Minibinder design against a Rhodospirillales acyl-CoA thioester hydrolase

The binder covered the exposed edge of a β-strand on the target, an acyl-CoA thioester hydrolase from Rhodospirillales, along with nearby loops and the start of a helix. All structures and binding effects described here were computed, not measured.

Target sequence: MTDKHMQMGHMKEGVHHFPVRVYYEDTDAQGIVYHANYLRYAERARTEFLRLIGVPHQDLVVQHDAGFSVRQLTIHYAAPARIDDALVVQTVLQSARGAVMALRQTIHHCAASLASCPPLVAIDLTLACLNQHGRPTRLPRVLLDALDHSHARP

Starting design, a 90-residue minibinder: GITIEIEKLSDNKLRARMRLSSEQFRKIQKKLQDIVLFYVAKNGDVSVSLSFFYVEDDGVIVEITVTADGDPKKAKEIALEIVEQILKLS

Predicted structure:
Amino acid sequence: MTDKHMQMGHMKEGVHHFPVRVYYEDTDAQGIVYHANYLRYAERARTEFLRLIGVPHQDLVVQHDAGFSVRQLTIHYAAPARIDDALVVQTVLQSARGAVMALRQTIHHCAASLASCPPLVAIDLTLACLNQHGRPTRLPRVLLDALDHSHARP
Amino acid sequence: GITIEIEKLSDNKLRARMRLSSEQFRKIQKKLQDIVLFYVAKNGDVSVSLSFFYVEDDGVIVEITVTADGDPKKAKEIALEIVEQILKLS
């Protein structure tokens, strides 16, 4: 019964690693992953990253009036993922300042990531922190503290 | 119409830039991404970046950058084919 740590991924050297298997439902008739699923894989990875560091997305929304919206996104497609691929989404925090958080996410074959192969897909994005009225609001202290703790391990 | 600006960034890299309304962007976003992925999957030596960012006055700037390793003519050909497909959506 190890489903919880499989669901959240893990941290290694400041990088969050989230495993993903490509299923038939994720692919088109050619066996290539639909574009929208790369963004869904990345979003799930971000959700589990926040859960892993102790600030689940739902807590930020409900308890701190802090929702996130994509302000800017660049996705670089270098190679397709295919049916039955074992992938890893890597997430790196670039910055967290004011009302904005910047992340880099890369998607790799699991075996290839161990061999230092370049990613299939690379994503750079900024998220704006918004309150319930849709206006920019400062990143919650609980989030900033959790981000700092994940880098300052005892 | 959509007005598309083309800029050569280097011998093997071209960028197409366009400004859309948020509504226009929502309508074409899925097909645009499908087109980009098709060319990446078809061409092993090609990579494509798709960027979007929201600007004032209900606008979205969309940039598509095509890189074709070792073949500047291929980067241009693919970039122009992608632009042609985008214009068909408009």

At the start, binder strand 3 paired with the target strand through backbone hydrogen bonds from V48, L50 and F52 to target Y77, I75 and L73, respectively. Binder helix 1 lay against target H35, Y77 and A78. Each mutant was built on, and compared with, the best design up to that point, called the parent sequence.

Mutant 1. Together, the Q33L and L37Y substitutions in helix 1 were predicted to be about neutral for affinity. Leucine 33 gave up glutamine's hydrogen bond to target H35 and packed against H35 and A36. Tyrosine 37 kept H35, lost Y77, and reached target I32 and D28, hydrogen bonding to the latter. Gains and losses may have cancelled, and the parent sequence was kept.

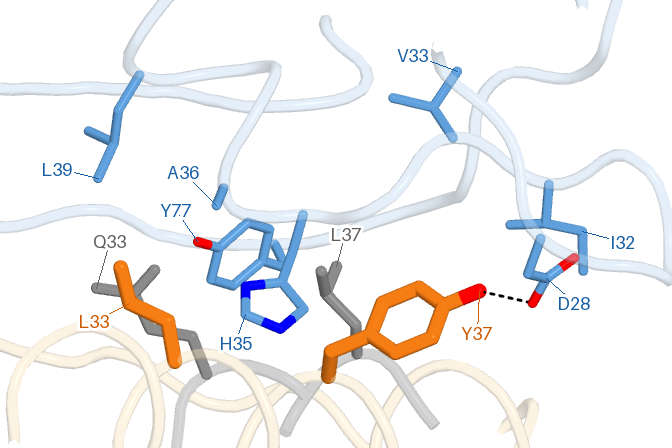
L37Y and Q33L near target D28, I32, H35 and Y77, with old side chains in gray, new ones in orange and target residues in blue. These views use one predicted model apiece and draw its polar contacts as dashes; the text counts only contacts that most of the models share.

Mutant 2. Within the binder's strand 3, the S47D change sharply decreased predicted affinity. Serine had hydrogen bonded to target H76 and rested against A78. The mutant could not be placed reliably, so its contacts were unknown, but a charged carboxylate may have been costly so close to the paired strands.

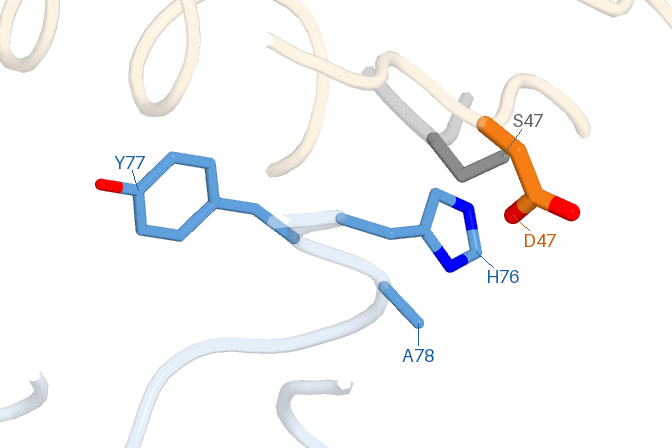
S47D beside target H76, Y77 and A78.

Mutant 3. The complex with the binder bearing A41R was predicted to be looser than with the parent sequence. This helix 1 alanine had only grazed target I32 and P80. No dependable binding mode emerged with arginine, whose length and charge probably suited that nonpolar spot poorly.

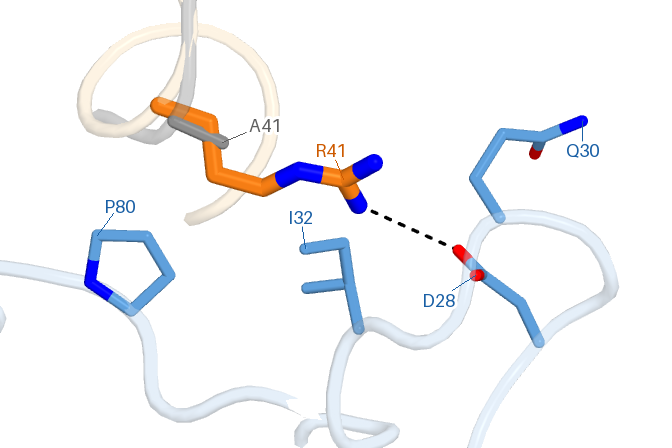
A41R with target D28, Q30, I32 and P80.

Mutant 4. Comparing K30D plus F52Y with the parent sequence, the predicted binding advantage went to the mutant. In helix 1, aspartate 30 hydrogen bonded to target H35, which lysine had hardly reached. In strand 3, tyrosine 52 preserved the packing and backbone pairing with target L73 and added contact with V70. Either change could have been responsible, and both were carried forward.

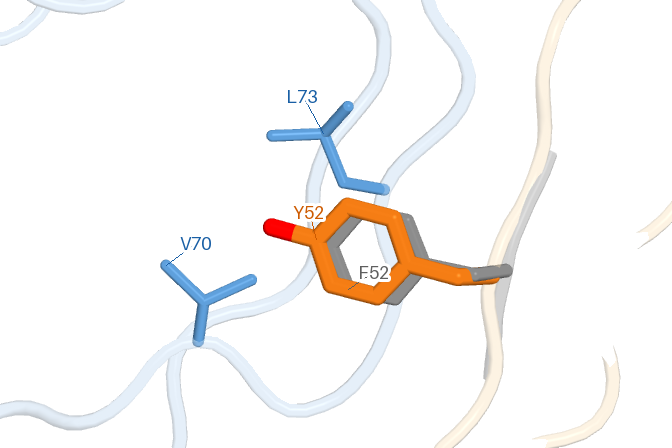
F52Y next to target V70 and L73.

Mutant 5. With D30F in place, the modelled binder engaged the target worse than the parent sequence did. Phenylalanine packed against target H35 and A36 and made a backbone hydrogen bond to H35, while binder D34 also settled against H35. The added packing apparently did not make up for losing the carboxylate, a natural partner for histidine.

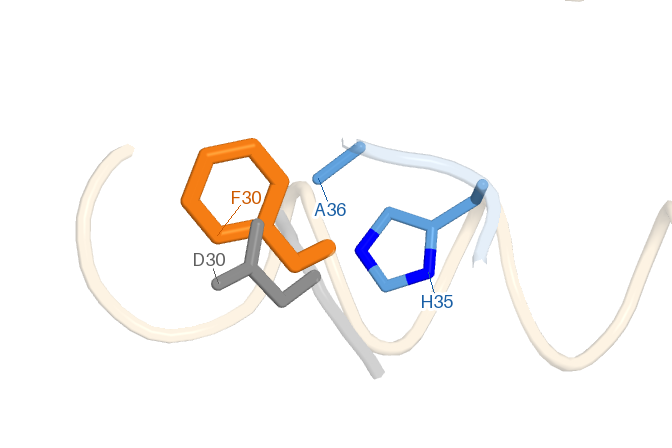
D30F beside target H35 and A36.

Mutant 6. V40T, in helix 1, appeared highly detrimental to predicted binding. Valine had sat against target Y77, A78 and A79, and the mutant's position on the target was uncertain. Threonine has nearly the same shape, which suggested that the cost lay in bringing a hydroxyl into a hydrophobic contact.

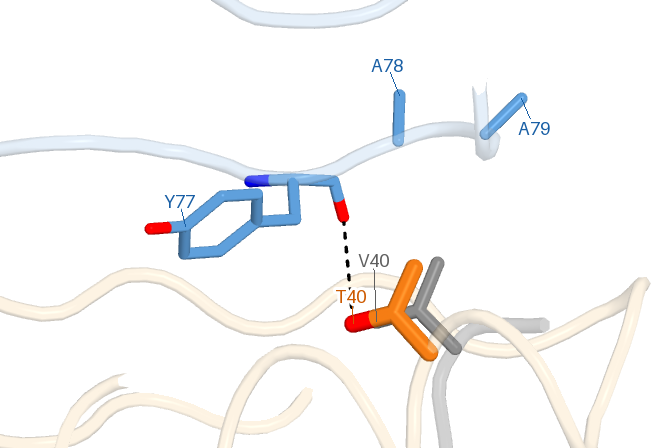
V40T against target Y77, A78 and A79.

Mutant 7. The L37Y substitution, this time alone, enhanced predicted affinity. Tyrosine kept leucine's contacts with target H35, Y38 and Y77, extended to I32 and V33, and hydrogen bonded to Y38 and the V33 backbone. Binder D34 gained packing on H35, although binder Y54 lost its backbone pairing with target R71. The ring seemed to fill the site while its hydroxyl found polar partners. The tie in mutant 1 may have reflected Q33L or the different parent sequence. L37Y was carried forward.

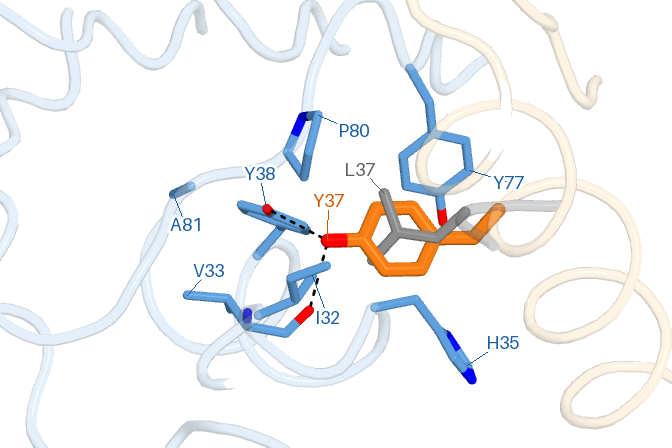
L37Y among target I32, V33, H35, Y38 and Y77.

Mutant 8. Within the binder, the combined V36I and S51D changes greatly decreased computed affinity. Isoleucine 36 in helix 1 still packed on target Y77, and aspartate 51 in strand 3 retained serine's hydrogen bond and packing with target T74. Binder Q33 gained a hydrogen bond to Y77, and binder Y54 paired with target R71 again. These contacts did not explain the loss, and neither change was tested alone.

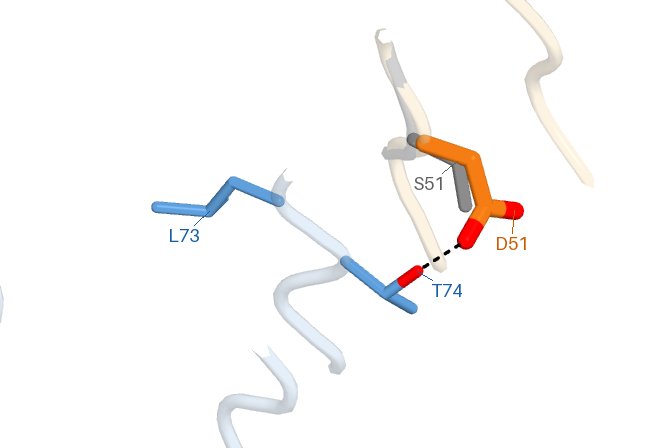
S51D beside target L73 and T74.

Mutant 9. The complex with the binder bearing D30Y and Q33K was expected to be much looser than with the parent sequence. In the parent, Q33 had packed against and hydrogen bonded to target H35, while D30 only brushed it. The mutant sat differently on the target, with neither new residue making a lasting contact. This part of helix 1 may have helped set the binder's orientation.

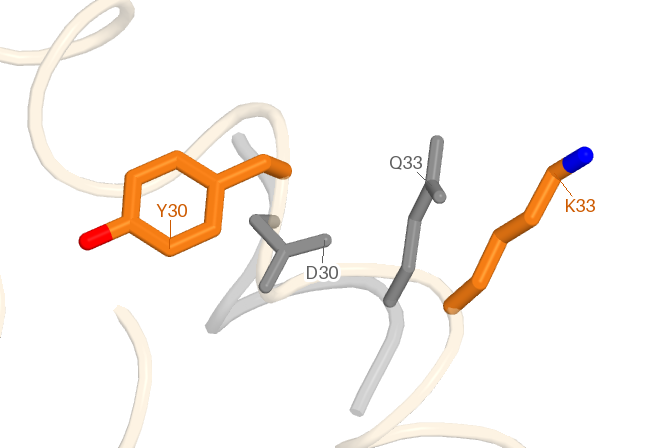
Q33K and D30Y, with the old binder laid onto the new pose and no target residue near enough to draw.

Mutant 10. Between D30L plus Q33T and the parent sequence, predicted binding strongly favored the parent. No trustworthy arrangement of the complex was found. Leucine cannot hydrogen bond through its side chain, and threonine is shorter than glutamine, so the pair may have served target H35 poorly. Their separate effects were unresolved.

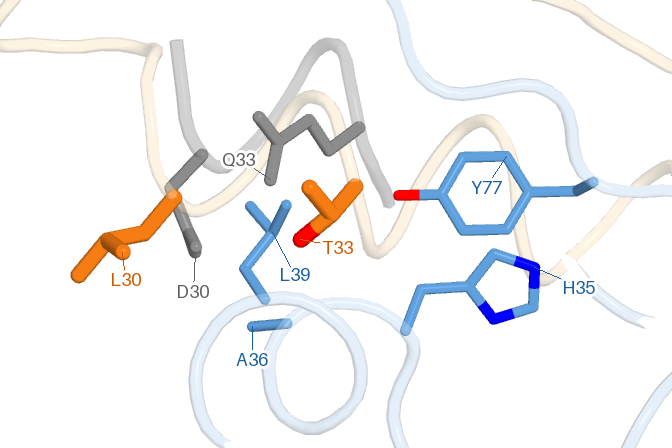
Q33T and D30L near target H35, A36, L39 and Y77.

Mutant 11. With S51L in place, the target was predicted to be engaged far worse than by the parent sequence. Leucine packed on target Q72 and T74 but lost serine's hydrogen bond to T74, while binder Q33 gained one to target Y77. Aspartate had kept the T74 bond in mutant 8, which also fared badly, so the position may have needed a side chain that was small and uncharged as well as polar.

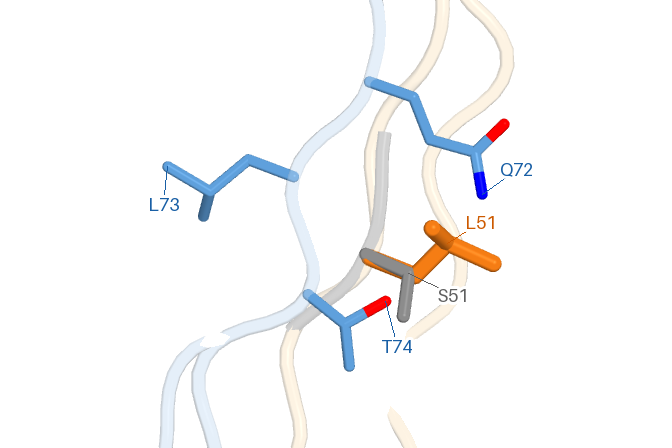
S51L across from target Q72, L73 and T74.

Mutant 12. V40W appeared detrimental to computed binding. Tryptophan covered target Y77, A78 and A79 as valine had, reached P80 and hydrogen bonded to the Y77 backbone. Binder Y54 regained its pairing with target R71, but binder Y37 lost its hydrogen bond to target Y38. The bulky ring may have disturbed the neighboring tyrosine's fit. Taken with V40T, this pointed to a compact hydrophobic residue here.

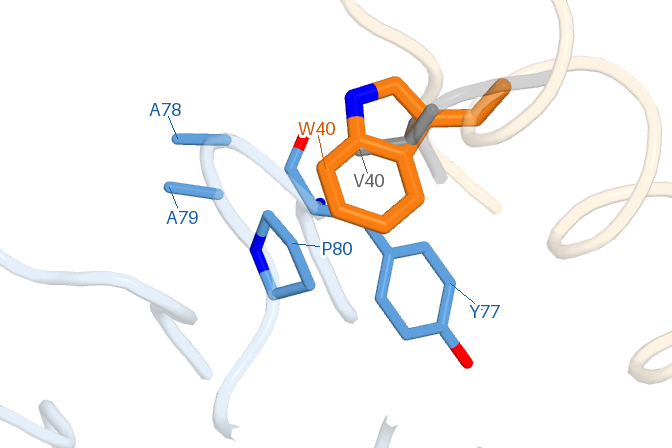
V40W against target Y77, A78, A79 and P80.

Mutant 13. The V48W substitution in strand 3 greatly reduced predicted affinity. Tryptophan kept the backbone pairing with target Y77, added a backbone hydrogen bond to H76, and packed on H35 and Y77. Helix 1 contacts rearranged: binder Q29 and Q33 found new partners, but D34 lost target H35, V36 lost Y77, and Y37 lost its bond to the V33 backbone. The large ring probably intruded where the helix normally sat.

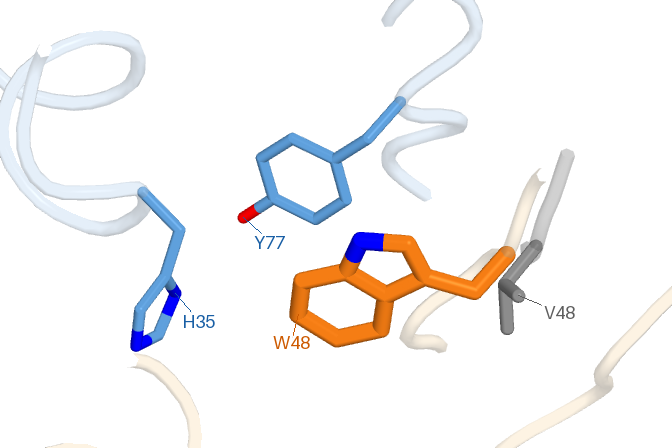
V48W with target H35 and Y77.

Mutant 14. Within the binder, the D30S and S47D changes together markedly decreased modelled affinity. Serine 30 made a backbone hydrogen bond to target H35, which aspartate had scarcely touched, and residue 47 shifted its packing from target A78 to H76. These small differences did not account for the drop, but S47D was the likelier cause, given its effect alone in mutant 2.

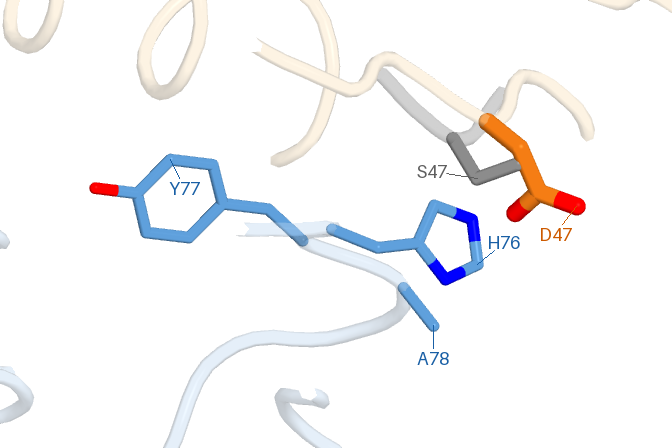
S47D alongside target H76, Y77 and A78.

Mutant 15. The complex with the binder bearing D34E, in helix 1, was predicted to be much tighter than with the parent sequence. Glutamate packed on target H35 as aspartate had, and the differences lay elsewhere. Binder D30 hydrogen bonded to H35 while Q33 ceased to, binder A41 packed on target P80, and binder Y54 paired with target R71. The longer side chain, also more favorable in helices, may have let the whole binder seat better. D34E was carried forward.

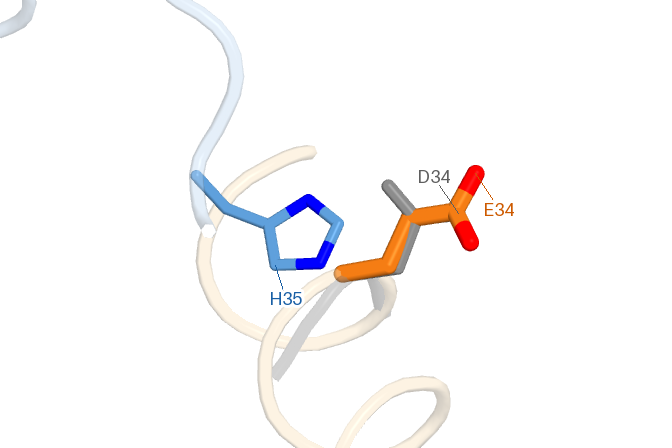
D34E beside target H35.

Mutant 16. V46I against the parent sequence was roughly a tie in predicted binding. Both side chains at this strand 3 position made only marginal contact with target A78, so the extra carbon presumably had little to act on. Valine was retained.

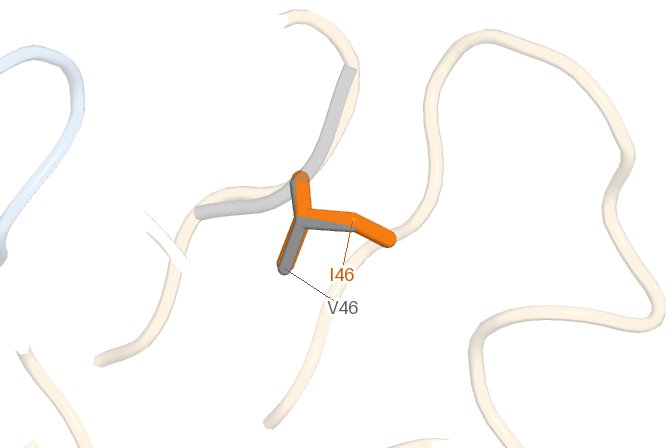
V46I, with no target residue close enough to be drawn.

Mutant 17. With E34D and Y37W in place, the modelled binder engaged the target far worse than the parent sequence did. Tryptophan kept most of tyrosine's packing but lost target V33 and the hydrogen bond to Y38. Aspartate 34 hydrogen bonded to target H35, yet binder D30 lost its bonds to H35 and binder V40 left target A78. Because E34D undid the large gain of mutant 15, tryptophan's share of the loss was unclear.

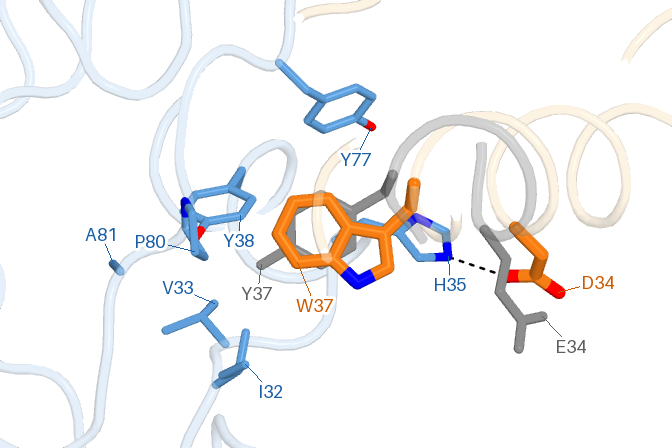
Y37W and E34D near target V33, H35, Y38 and Y77.

Mutant 18. Q24E, in helix 1, appeared inconsequential for predicted binding. Neither side chain made a persistent contact with the target, so the added charge probably lay too far away to matter. The parent sequence was kept.

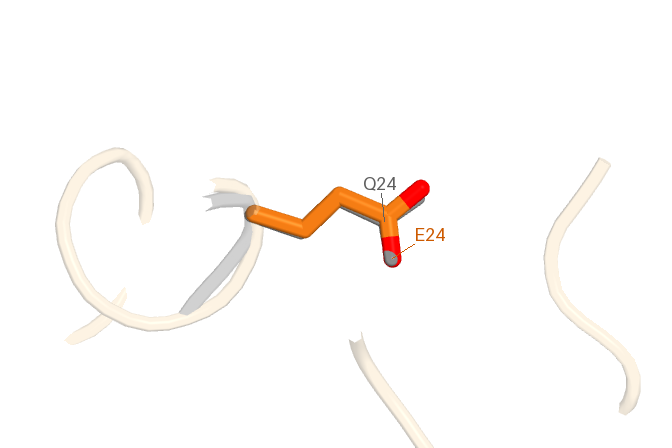
Q24E, with no target residue within drawing range.

The best design overall was mutant 15, carrying K30D, D34E, L37Y and F52Y. It was predicted to bind far better than the starting design, and its interface was modelled with confidence.

Final sequence: GITIEIEKLSDNKLRARMRLSSEQFRKIQDKLQEIVYFYVAKNGDVSVSLSYFYVEDDGVIVEITVTADGDPKKAKEIALEIVEQILKLS

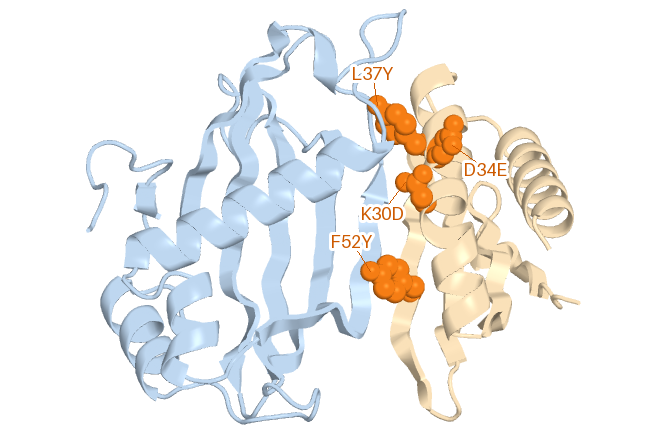
The final complex, with the target in pale blue, the binder in pale orange and side chains that differ from the start as orange spheres.

Against this target, the predictions favored a paired strand backed by a closely fitted helix. Binder V48, L50, Y52 and Y54 supplied backbone hydrogen bonds along target R71 to Y77. Serines at binder 49 and 51 hydrogen bonded to target H76 and T74, and aromatic residues at 52 to 54 covered target V70 to L73.

On the helix, the predictions favored polar residues around target H35: aspartate at binder 30, glutamate at 34 and probably glutamine at 33, which was never changed alone. Tyrosine at binder 37 combined broad packing with hydrogen bonds to target Y38 and the V33 backbone. Compact nonpolar residues at binder 36, 40 and 41 covered target Y77 to P80.

The changes to avoid, by these predictions, were aspartate at binder 47, arginine at 41, threonine at 40, leucine at 51, phenylalanine at 30 and tryptophan at 40 or 48. Several of these added contacts and still lowered predicted affinity, so a larger side chain was worth having only where the rest of the interface could accommodate it.